The target is a Nudix hydrolase domain-containing protein from an Opitutae bacterium.

Target sequence: MDKPRKRVVSTLLHNEDRFLILERSSLVGSFQGYWSCISGYVEEGEDPLKTALREVTEETRIEAVSLALRSQYGPNFSETEDLVFESYWFLFDSAQSKVEIDWEHNQFAWVKPEEIPKYKMVPWFDELLGRLTRP

Starting antibody Fv, with each chain numbered sequentially: VH: EVKLHQSGAELVNPGASVKISCKAPGYSVIIKKAEWVKQRPGHGLEWIGEIILKIGKTNYNEKFKDKATFTADTSSNTAYMQLSSLTSDDSAVYYCAKNSFVYWGQGTTVTVSS VL: DIELTQSPSSMYASLGERVTITCKASQDVRGLFNWFQQKPGKSPKTLIYHAIILGDGVPSRFSGSGSGQDYSLIISSLEFEDMGIYYCLQSYSFPHTFGGGTKLELK

This is the structural model for those sequences.
């Protein structure tokens, strides 16, 4: 019997020459204290791109109208003992850089790619960045 | 079809309390945030407040802070609203909504007898 | 509290007509703005969320626009099933607030 599957999105925002990364709070389910981009589960019947826009707006208060899709990657699959994750990755250019975070994150930073190694990043972030920024 | 399921209609005496439930049955892993709304004929829609289920944080509309109490049971993916000290002004349809009003429940009619 | 001024309060329109309903917030709500449809005896159904995102299962004749304080719901070609009451909502600031509604009736 196949493991249950969950669809997830991860969304990277670009403004000027920088990317938005956020430190996961102690209140999230996994990778507490690690830095990542915006993520969330795809609701049943919801398209992953709409999910990405919704999660960005909810978690950063950056307006959906200010976002332009630059690239996407997926689905790609990863497996745990209990679940298969079906992941969709999105890169948006954002006309706005003012972020208002909620309980899911402790802090945020707009960083150049060379600054990223200073942060304790989730294990998949390097692949995500590489796939989304490949010419 | 994604639906929130609310508990059934209530007919109650003045001064009583009622507790309304709101659940996403069977397919949703978690209601992240539950919103509560009151609708009376001729009075439009009024936001009562919200609860973030995982952490129990509540935000109440000041108008309802002495009327409504939100709780949640994350293991059953259920949000609750208790209305206390009921009067005829509390007779209304009460809705829950999830994820910042993306999805709505079917409504629960509360009728406070005169 | 952020007041939402919804216009018009009611209107008649013909099948196939383009319909625009507007809502003005008393303050910038940063696009945290939803549109709902409610038919008699039914719960609200979200048409547009976050100003521009079409809800799942909502016909593509519906669209949303606007930012800041000024938002619009557009029905590109009115159909019989679109009759009902339309509401706007801001979810940027507490308390969240609704517009007064627009009753849309067939001419």
């Amino acid at each position: 019997m196949d493991k249950p599957r969950k669809r997830v999105v991860s969304t990277l925002l670009h403004n000027e020459d920088r990317f938005l990364i956020l430190e996961r709070s102690s209140l999230v389910g996994s990778f507490q204290g690690y830095w990542s981009c915006i993520s969330g589960y795809v609701e049943e019947g919801e398209d992953p791109l709409k999910t990405a826009l919704r999660e960005v707006t909810e978690e950063t208060r950056i307006e959906a109208v200010s976002l332009a899709l630059r690239s996407q990657y997926g689905p790609n699959f990863s497996e745990t003992e209990d679940l298969v994750f079906e992941s969709y990755w999105f890169l948006f250019d954002s006309a706005q850089s003012k972020v208002e975070i909620d309980w899911e994150h402790n802090q945020f930073a707009w960083v150049k790619p060379e600054e990223i190694p200073k942060y304790k990043m989730v294990p998949w972030f390097d692949e995500l960045l590489g796939r989304l920024t490949r010419p | 079809e994604v639906k929130l399921h609310q508990s059934g209609a209530e007919l109650v005496n003045p001064g009583a309390s009622v507790k309304i439930s709101c659940k996403a049955p069977g397919y949703s892993v978690i209601i992240k945030k539950a919103e509560w709304v009151k609708q009376r004929p001729g009075h439009g829609l009024e936001w009562i407040g919200e609860i973030i289920l995982k952490i129990g944080k509540t935000n109440y509309n000041e108008k309802f802070k002495d009327k409504a109490t939100f709780t949640a049971d994350t293991s059953s993916n259920t949000a609750y609203m208790q209305l206390s000290s009921l009067t005829s002004d509390d007779s209304a349809v009460y809705y829950c909504a999830k994820n910042s009003f993306v999805y709505w429940g079917q409504g629960t009619t509360v009728t406070v007898s005169s | 509290d952020i007041e939402l001024t919804q216009s018009p309060s009611s209107m008649y329109a013909s099948l196939g007509e383009r319909v625009t309903i507007t809502c003005k917030a008393s303050q910038d709500v940063r696009g945290l703005f939803n549109w709902f449809q409610q038919k008699p005896g039914k719960s609200p159904k979200t048409l547009i969320y976050h100003a521009i995102i079409l809800g799942d299962g909502v016909p593509s004749r519906f669209s949303g626009s606007g930012s800041g304080q000024d938002y619009s719901l557009i029905i590109s070609s009115l159909e019989f099933e679109d009759m009902g009451i339309y509401y706007c909502l801001q979810s940027y600031s507490f308390p969240h607030t609704f517009g007064g509604g627009t009753k849309l009736e067939l001419k």

All structures and binding effects described here were computed, and only experiments could confirm them.

## Round 1

With light-chain I53W, G55D and D56H, the antibody was expected to be a far weaker binder than its parent, the starting design. In the parent's CDR-L2, light-chain Ile53 lay against target Lys50, Leu53 and Ala64, while light-chain Gly55 grazed that lysine and light-chain Asp56 formed a salt bridge with it. The variant could not be placed reliably, so crowding and loss of the charge pair were only possible causes.

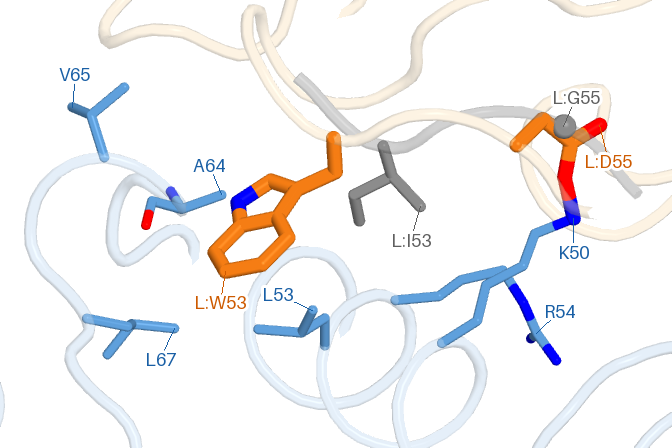
Light-chain I53W and G55D, with old side chains in gray, new ones in orange, and target residues including Lys50, Leu53 and Ala64 in blue. Here and below, any dashes link polar atoms that lie close in one sampled model; the text follows the consensus of the predictions, so the two can differ.

## Round 2

Heavy-chain V29W with light-chain R30W and D56R gave a much weaker predicted binder. Heavy-chain Val29 had no stable contact to lose, but light-chain Arg30 had paired with target Glu100, and light-chain Asp56 with target Lys50. Neither replacement could make the same salt bridge, which may have mattered, although no dependable model of the complex emerged.

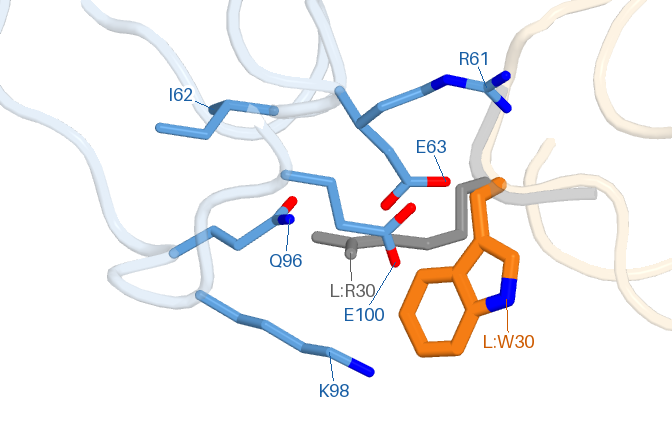
Light-chain R30W beside target Arg61, Lys98 and Glu100.

## Round 3

Heavy-chain N99R and V102L, together with light-chain Y92W, were expected to make a stronger binder, and this became the parent. In CDR-H3, heavy-chain Asn99 had hydrogen-bonded to target Glu43. Arginine instead formed salt bridges with target Glu43, Glu55 and Glu58, despite approaching the positive target Arg54. Heavy-chain Leu102 rested on that target arginine more fully than valine had, and light-chain Trp92 kept the tyrosine's contacts with target Arg61.

Light-chain Arg30 lost its bonds to target Arg61 and Glu100. A long positive side chain among several acids plausibly outweighed that cost, but none of the changes was tested alone.

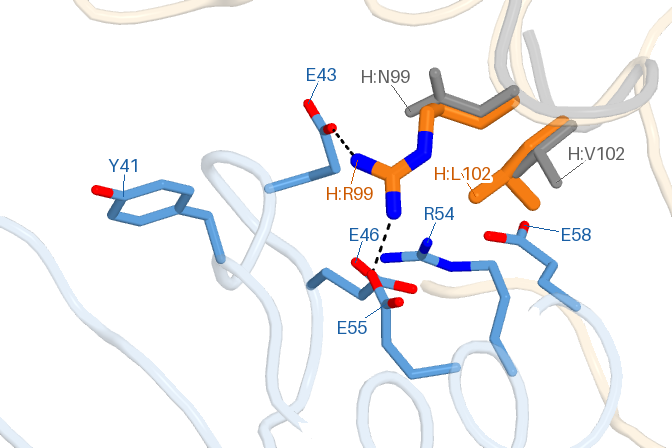
Heavy-chain N99R and V102L among target Glu43, Arg54, Glu55 and Glu58.

## Round 4

Light-chain G55Y alone was expected to yield a far weaker binder. Glycine had only brushed target Lys50, and tyrosine found no lasting partner. The contacts did not explain so large a drop, though a bulky ring may have been hard for CDR-L2 to accommodate.

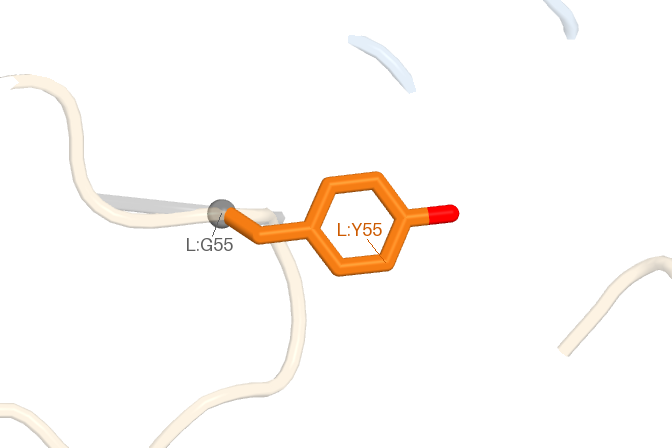
Light-chain G55Y, with no target residue near enough to draw.

## Round 5

The light-chain change L32F produced a stronger predicted binder and was carried forward. In the parent, this CDR-L1 leucine touched target Thr57, whereas phenylalanine reached both Thr57 and Arg61. Its broad, flat ring probably covered this surface better. Elsewhere, light-chain His50 gained a hydrogen bond to target Thr57, while packing against target Glu63 and Ala64 diminished.

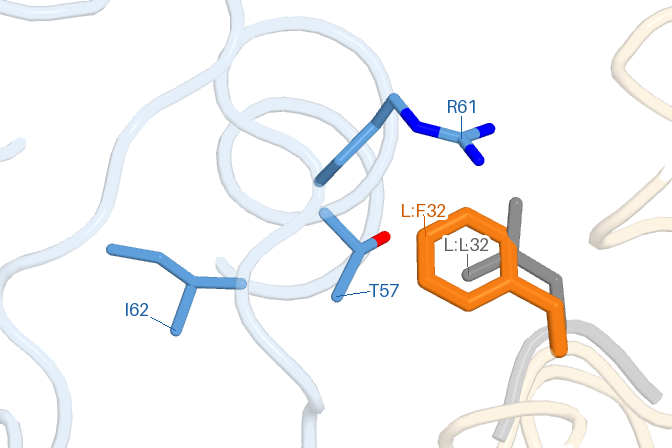
Light-chain L32F next to target Thr57, Arg61 and Ile62.

## Round 6

Combining heavy-chain K32R with light-chain F32N was expected to give a much weaker binder. Heavy-chain Lys32 had formed salt bridges with target Glu55, Glu59 and Glu104, and arginine kept only the last, despite carrying the same charge. The small, polar light-chain Asn32 lost the ring's contacts with target Thr57 and Arg61. Either loss could have contributed.

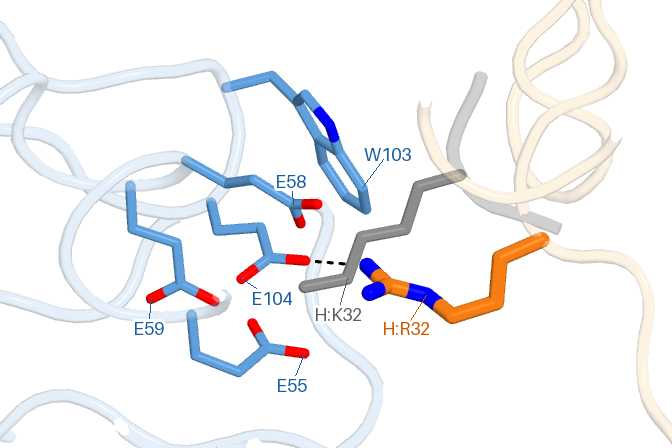
Heavy-chain K32R with target Glu55, Glu59 and Glu104.

## Round 7

For light-chain G31E, the expectation was a far weaker binder. The parent's glycine sat at the edge of contact with target Glu63, so glutamate may have added both bulk and charge repulsion there. The variant's placement was too uncertain to check this.

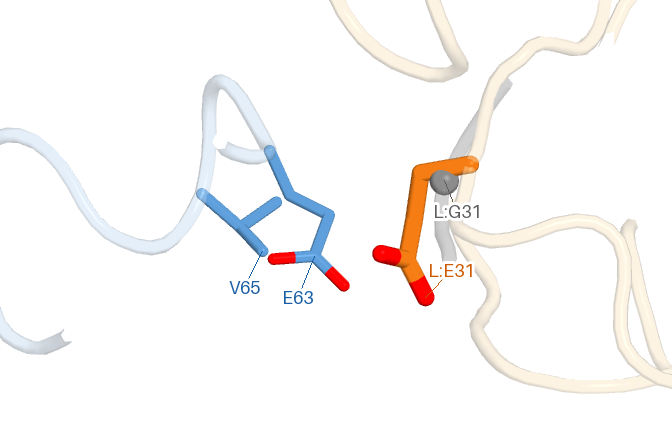
Light-chain G31E near target Glu63 and Val65.

## Round 8

Light-chain I53T and G55A together were expected to make the antibody a stronger binder, and both passed into the parent. Threonine stayed against target Lys50 but gave up target Leu53, while alanine skimmed the lysine as glycine had. The gains appeared at target Glu58: heavy-chain Ser100 settled against it, and light-chain His50 moved its hydrogen bond there from target Thr57. The pair may therefore have helped indirectly, by adjusting how the antibody sat on the helix.

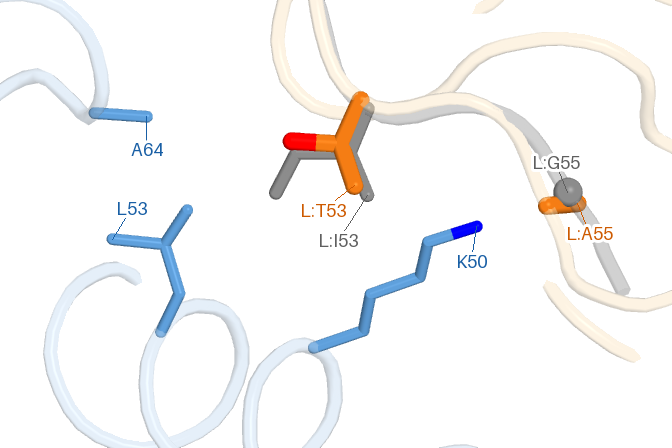
Light-chain I53T and G55A alongside target Lys50, Leu53 and Ala64.

## Round 9

Heavy-chain K32G left a far weaker predicted binder. The parent's CDR-H1 lysine bridged target Glu59 and Glu104, and glycine had neither the reach nor the charge to do so. No trustworthy pose was found, but this single change suggested that the lysine was an important anchor.

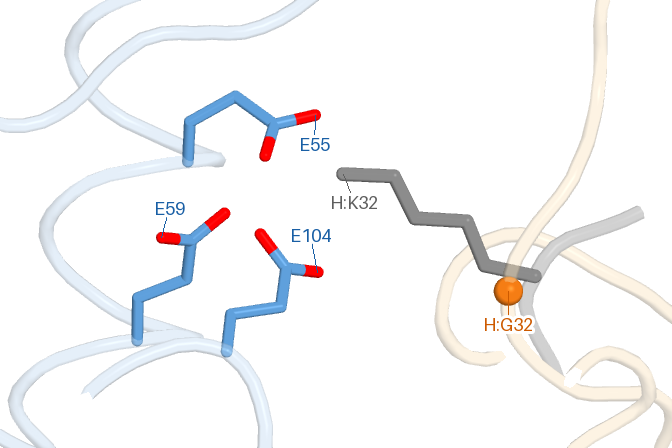
Heavy-chain K32G laid onto the parent's pose, with target Glu55, Glu59 and Glu104.

## Round 10

The variant with heavy-chain I52W and L102D was expected to be a much weaker binder. Heavy-chain Ile52 had leaned on target Trp103, and heavy-chain Leu102 had lightly touched target Glu46 and Arg54. Neither replacement held a contact, and the antibody shifted, losing interactions with target Tyr41 and Glu43. An oversized ring or a new acid near an acidic surface could have been responsible.

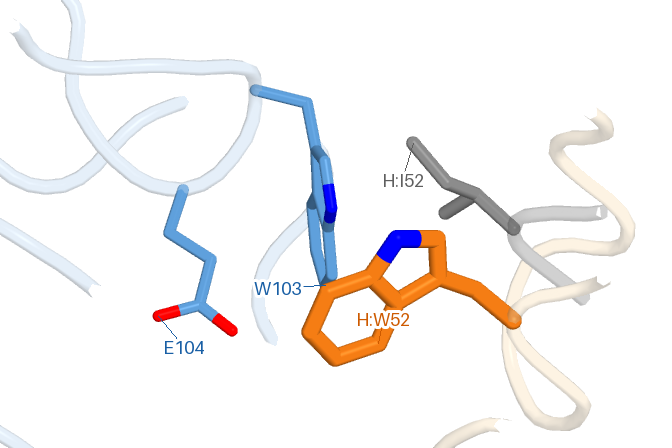
Heavy-chain I52W with target Trp103 and Glu104.

## Round 11

Heavy-chain I52Y with light-chain Y49V was expected to bind about as well as the parent, which was retained. Heavy-chain Tyr52 preserved the contact with target Trp103. Light-chain Val49, in the framework, lost the tyrosine's contact with target Arg54, but heavy-chain Leu102 closed in on that arginine and light-chain Phe32 reached target Glu58. These gains and losses may have cancelled.

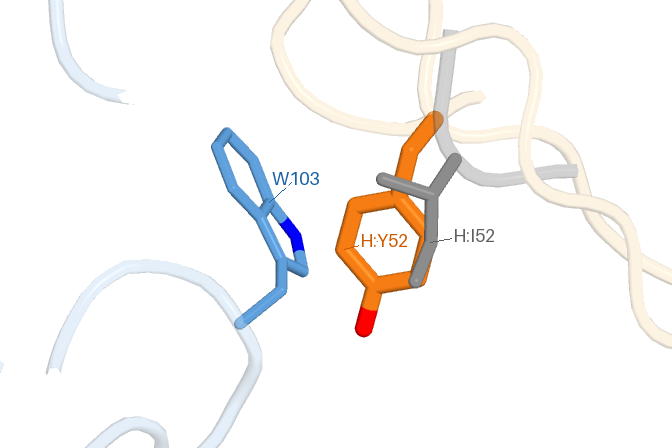
Heavy-chain I52Y beside target Trp103.

## Round 12

Heavy-chain S28G, R99Q and S100R made for a far weaker predicted binder. Glycine gave up the serine's hydrogen bond to target Glu43. In this parent, heavy-chain Arg99 bridged target Glu46 and Glu55 and bonded to the backbone of target Tyr41, whereas glutamine merely grazed target Glu43. Heavy-chain Arg100 replaced a hydrogen bond to target Glu58 with a salt bridge, but a positive charge one position along apparently could not cover the losses.

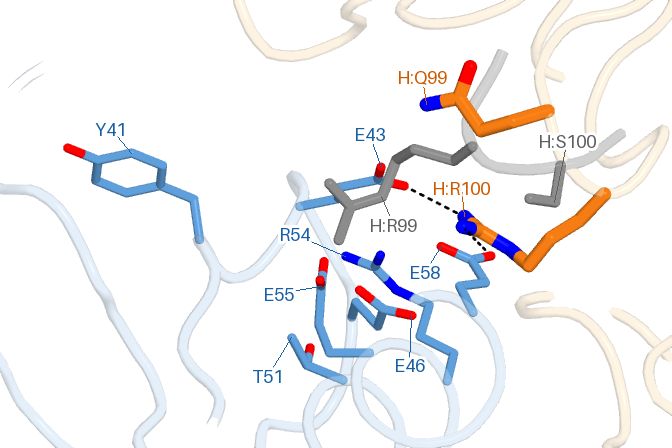
Heavy-chain R99Q and S100R amid target Tyr41, Glu43, Glu46, Glu55 and Glu58.

## Round 13

After heavy-chain Y103W, the antibody was expected to be a weaker binder. The tyrosine had lain against target Glu43 and Glu46 and hydrogen-bonded to the latter. Tryptophan kept only the Glu43 contact, and other heavy-chain contacts with target Tyr41 and Glu43 disappeared. The smaller, hydroxyl-bearing ring seemed better suited to this acidic loop.

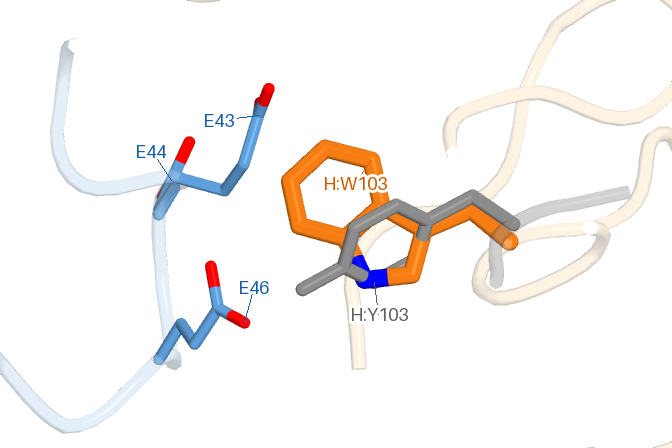
Heavy-chain Y103W near target Glu43, Glu44 and Glu46.

## Round 14

Reverting heavy-chain L102V while adding light-chain G31F was expected to give a far weaker binder. Valine, like leucine, made only marginal contact. Phenylalanine gained packing against target Glu63 and Val65, but light-chain His50 let go of target Glu58, and light-chain Ile52 of target Ala64. The new bulk may have displaced more useful contacts, although the reversion's share was unknown.

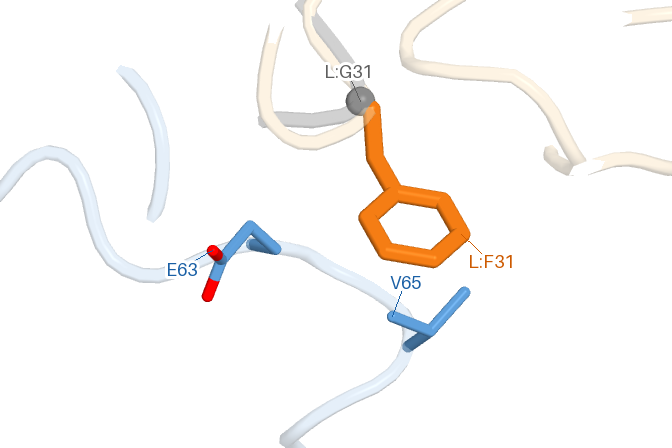
Light-chain G31F beside target Glu63 and Val65.

## Round 15

With heavy-chain S28H and V29L plus light-chain R30Y, the prediction was a much weaker binder. In the parent, heavy-chain Ser28 and the backbone of heavy-chain Val29 both hydrogen-bonded to target Glu43, and the valine also met target Tyr41. Light-chain Arg30 only skimmed the target. Disruption of CDR-H1 was thus a reasonable guess, with no reliable pose to support it.

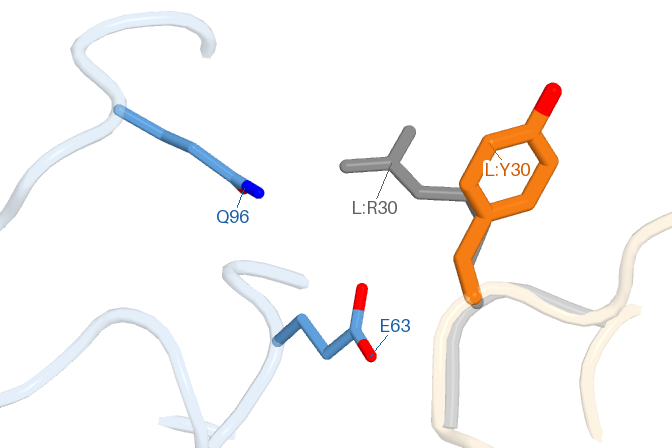
Light-chain R30Y laid onto the parent's pose, with target Glu63 and Gln96.

## Round 16

Heavy-chain S28Y and K98I were expected to produce a weaker binder. Each removed a polar link to target Glu43, a hydrogen bond from serine and a salt bridge from lysine. Heavy-chain Tyr28 gained a backbone hydrogen bond with target Lys6, and heavy-chain Arg99 picked up a salt bridge to target Glu43, but these apparently fell short of replacing the original network.

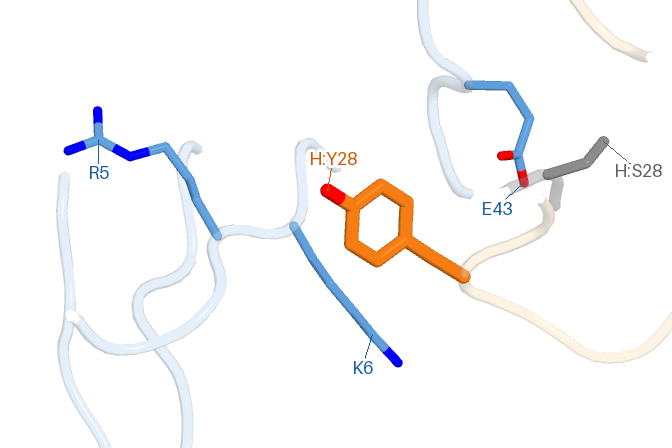
Heavy-chain S28Y, with the parent laid onto the new pose, near target Arg5, Lys6 and Glu43.

## Round 17

Light-chain Y49R was expected to make the antibody a weaker binder. Tyrosine had rested against target Arg54. Arginine gained a salt bridge to target Glu46 but brought its positive charge close to that target arginine, and several heavy-chain contacts with target Tyr41 and Glu43 were lost. Repulsion and rearrangement probably cost more than the new pair supplied.

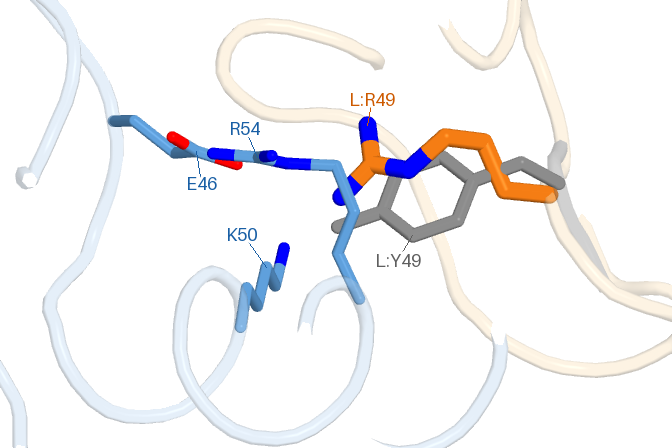
Light-chain Y49R among target Glu46, Lys50 and Arg54.

## The resulting design

The best design came from round 8 and was expected to be a far stronger binder than the starting antibody, with a confidently modelled interface. It carried heavy-chain N99R and V102L and light-chain L32F, I53T, G55A and Y92W.

Final sequence: VH: EVKLHQSGAELVNPGASVKISCKAPGYSVIIKKAEWVKQRPGHGLEWIGEIILKIGKTNYNEKFKDKATFTADTSSNTAYMQLSSLTSDDSAVYYCAKRSFLYWGQGTTVTVSS VL: DIELTQSPSSMYASLGERVTITCKASQDVRGFFNWFQQKPGKSPKTLIYHAITLADGVPSRFSGSGSGQDYSLIISSLEFEDMGIYYCLQSWSFPHTFGGGTKLELK

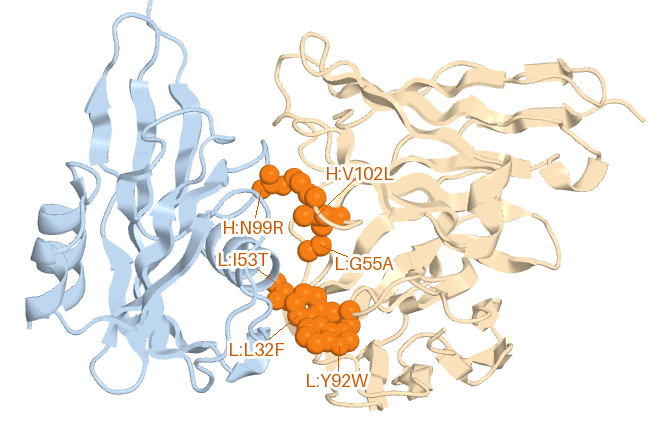
The whole final complex, with the target in pale blue, the antibody in pale orange and side chains that differ from the start as orange spheres.

## What the predictions favored

On the heavy chain, the predictions favored well-placed positive charges facing the target's glutamates: Lys32 toward target Glu59 and Glu104, Lys98 toward target Glu43, and Arg99 toward target Glu46 and Glu55. Hydroxyl-bearing heavy-chain Ser28, Ser100 and Tyr103 added hydrogen bonds to this acidic surface. Heavy-chain Ile52 and Ile55 provided nonpolar cover for target Trp103, and tyrosine appeared tolerable at position 52.

On the light chain, the favored design set aromatic Phe32, Tyr49, His50 and Trp92 along the target's stretch from Arg54 to Arg61, with the clearest single gain coming from the phenylalanine. It kept light-chain Gly31, Thr53 and Ala55 small, and light-chain Asp56 paired with target Lys50.

The predictions argued against stripping the heavy-chain positive charges, putting large or acidic side chains at light-chain positions 31 and 55, and introducing arginine at light-chain position 49 or tryptophan at heavy-chain position 103. Some of that evidence came from combined changes. Repeatedly, a variant gained a contact while losing others and had weaker predicted binding, so each new contact needed weighing against the rest of the interface.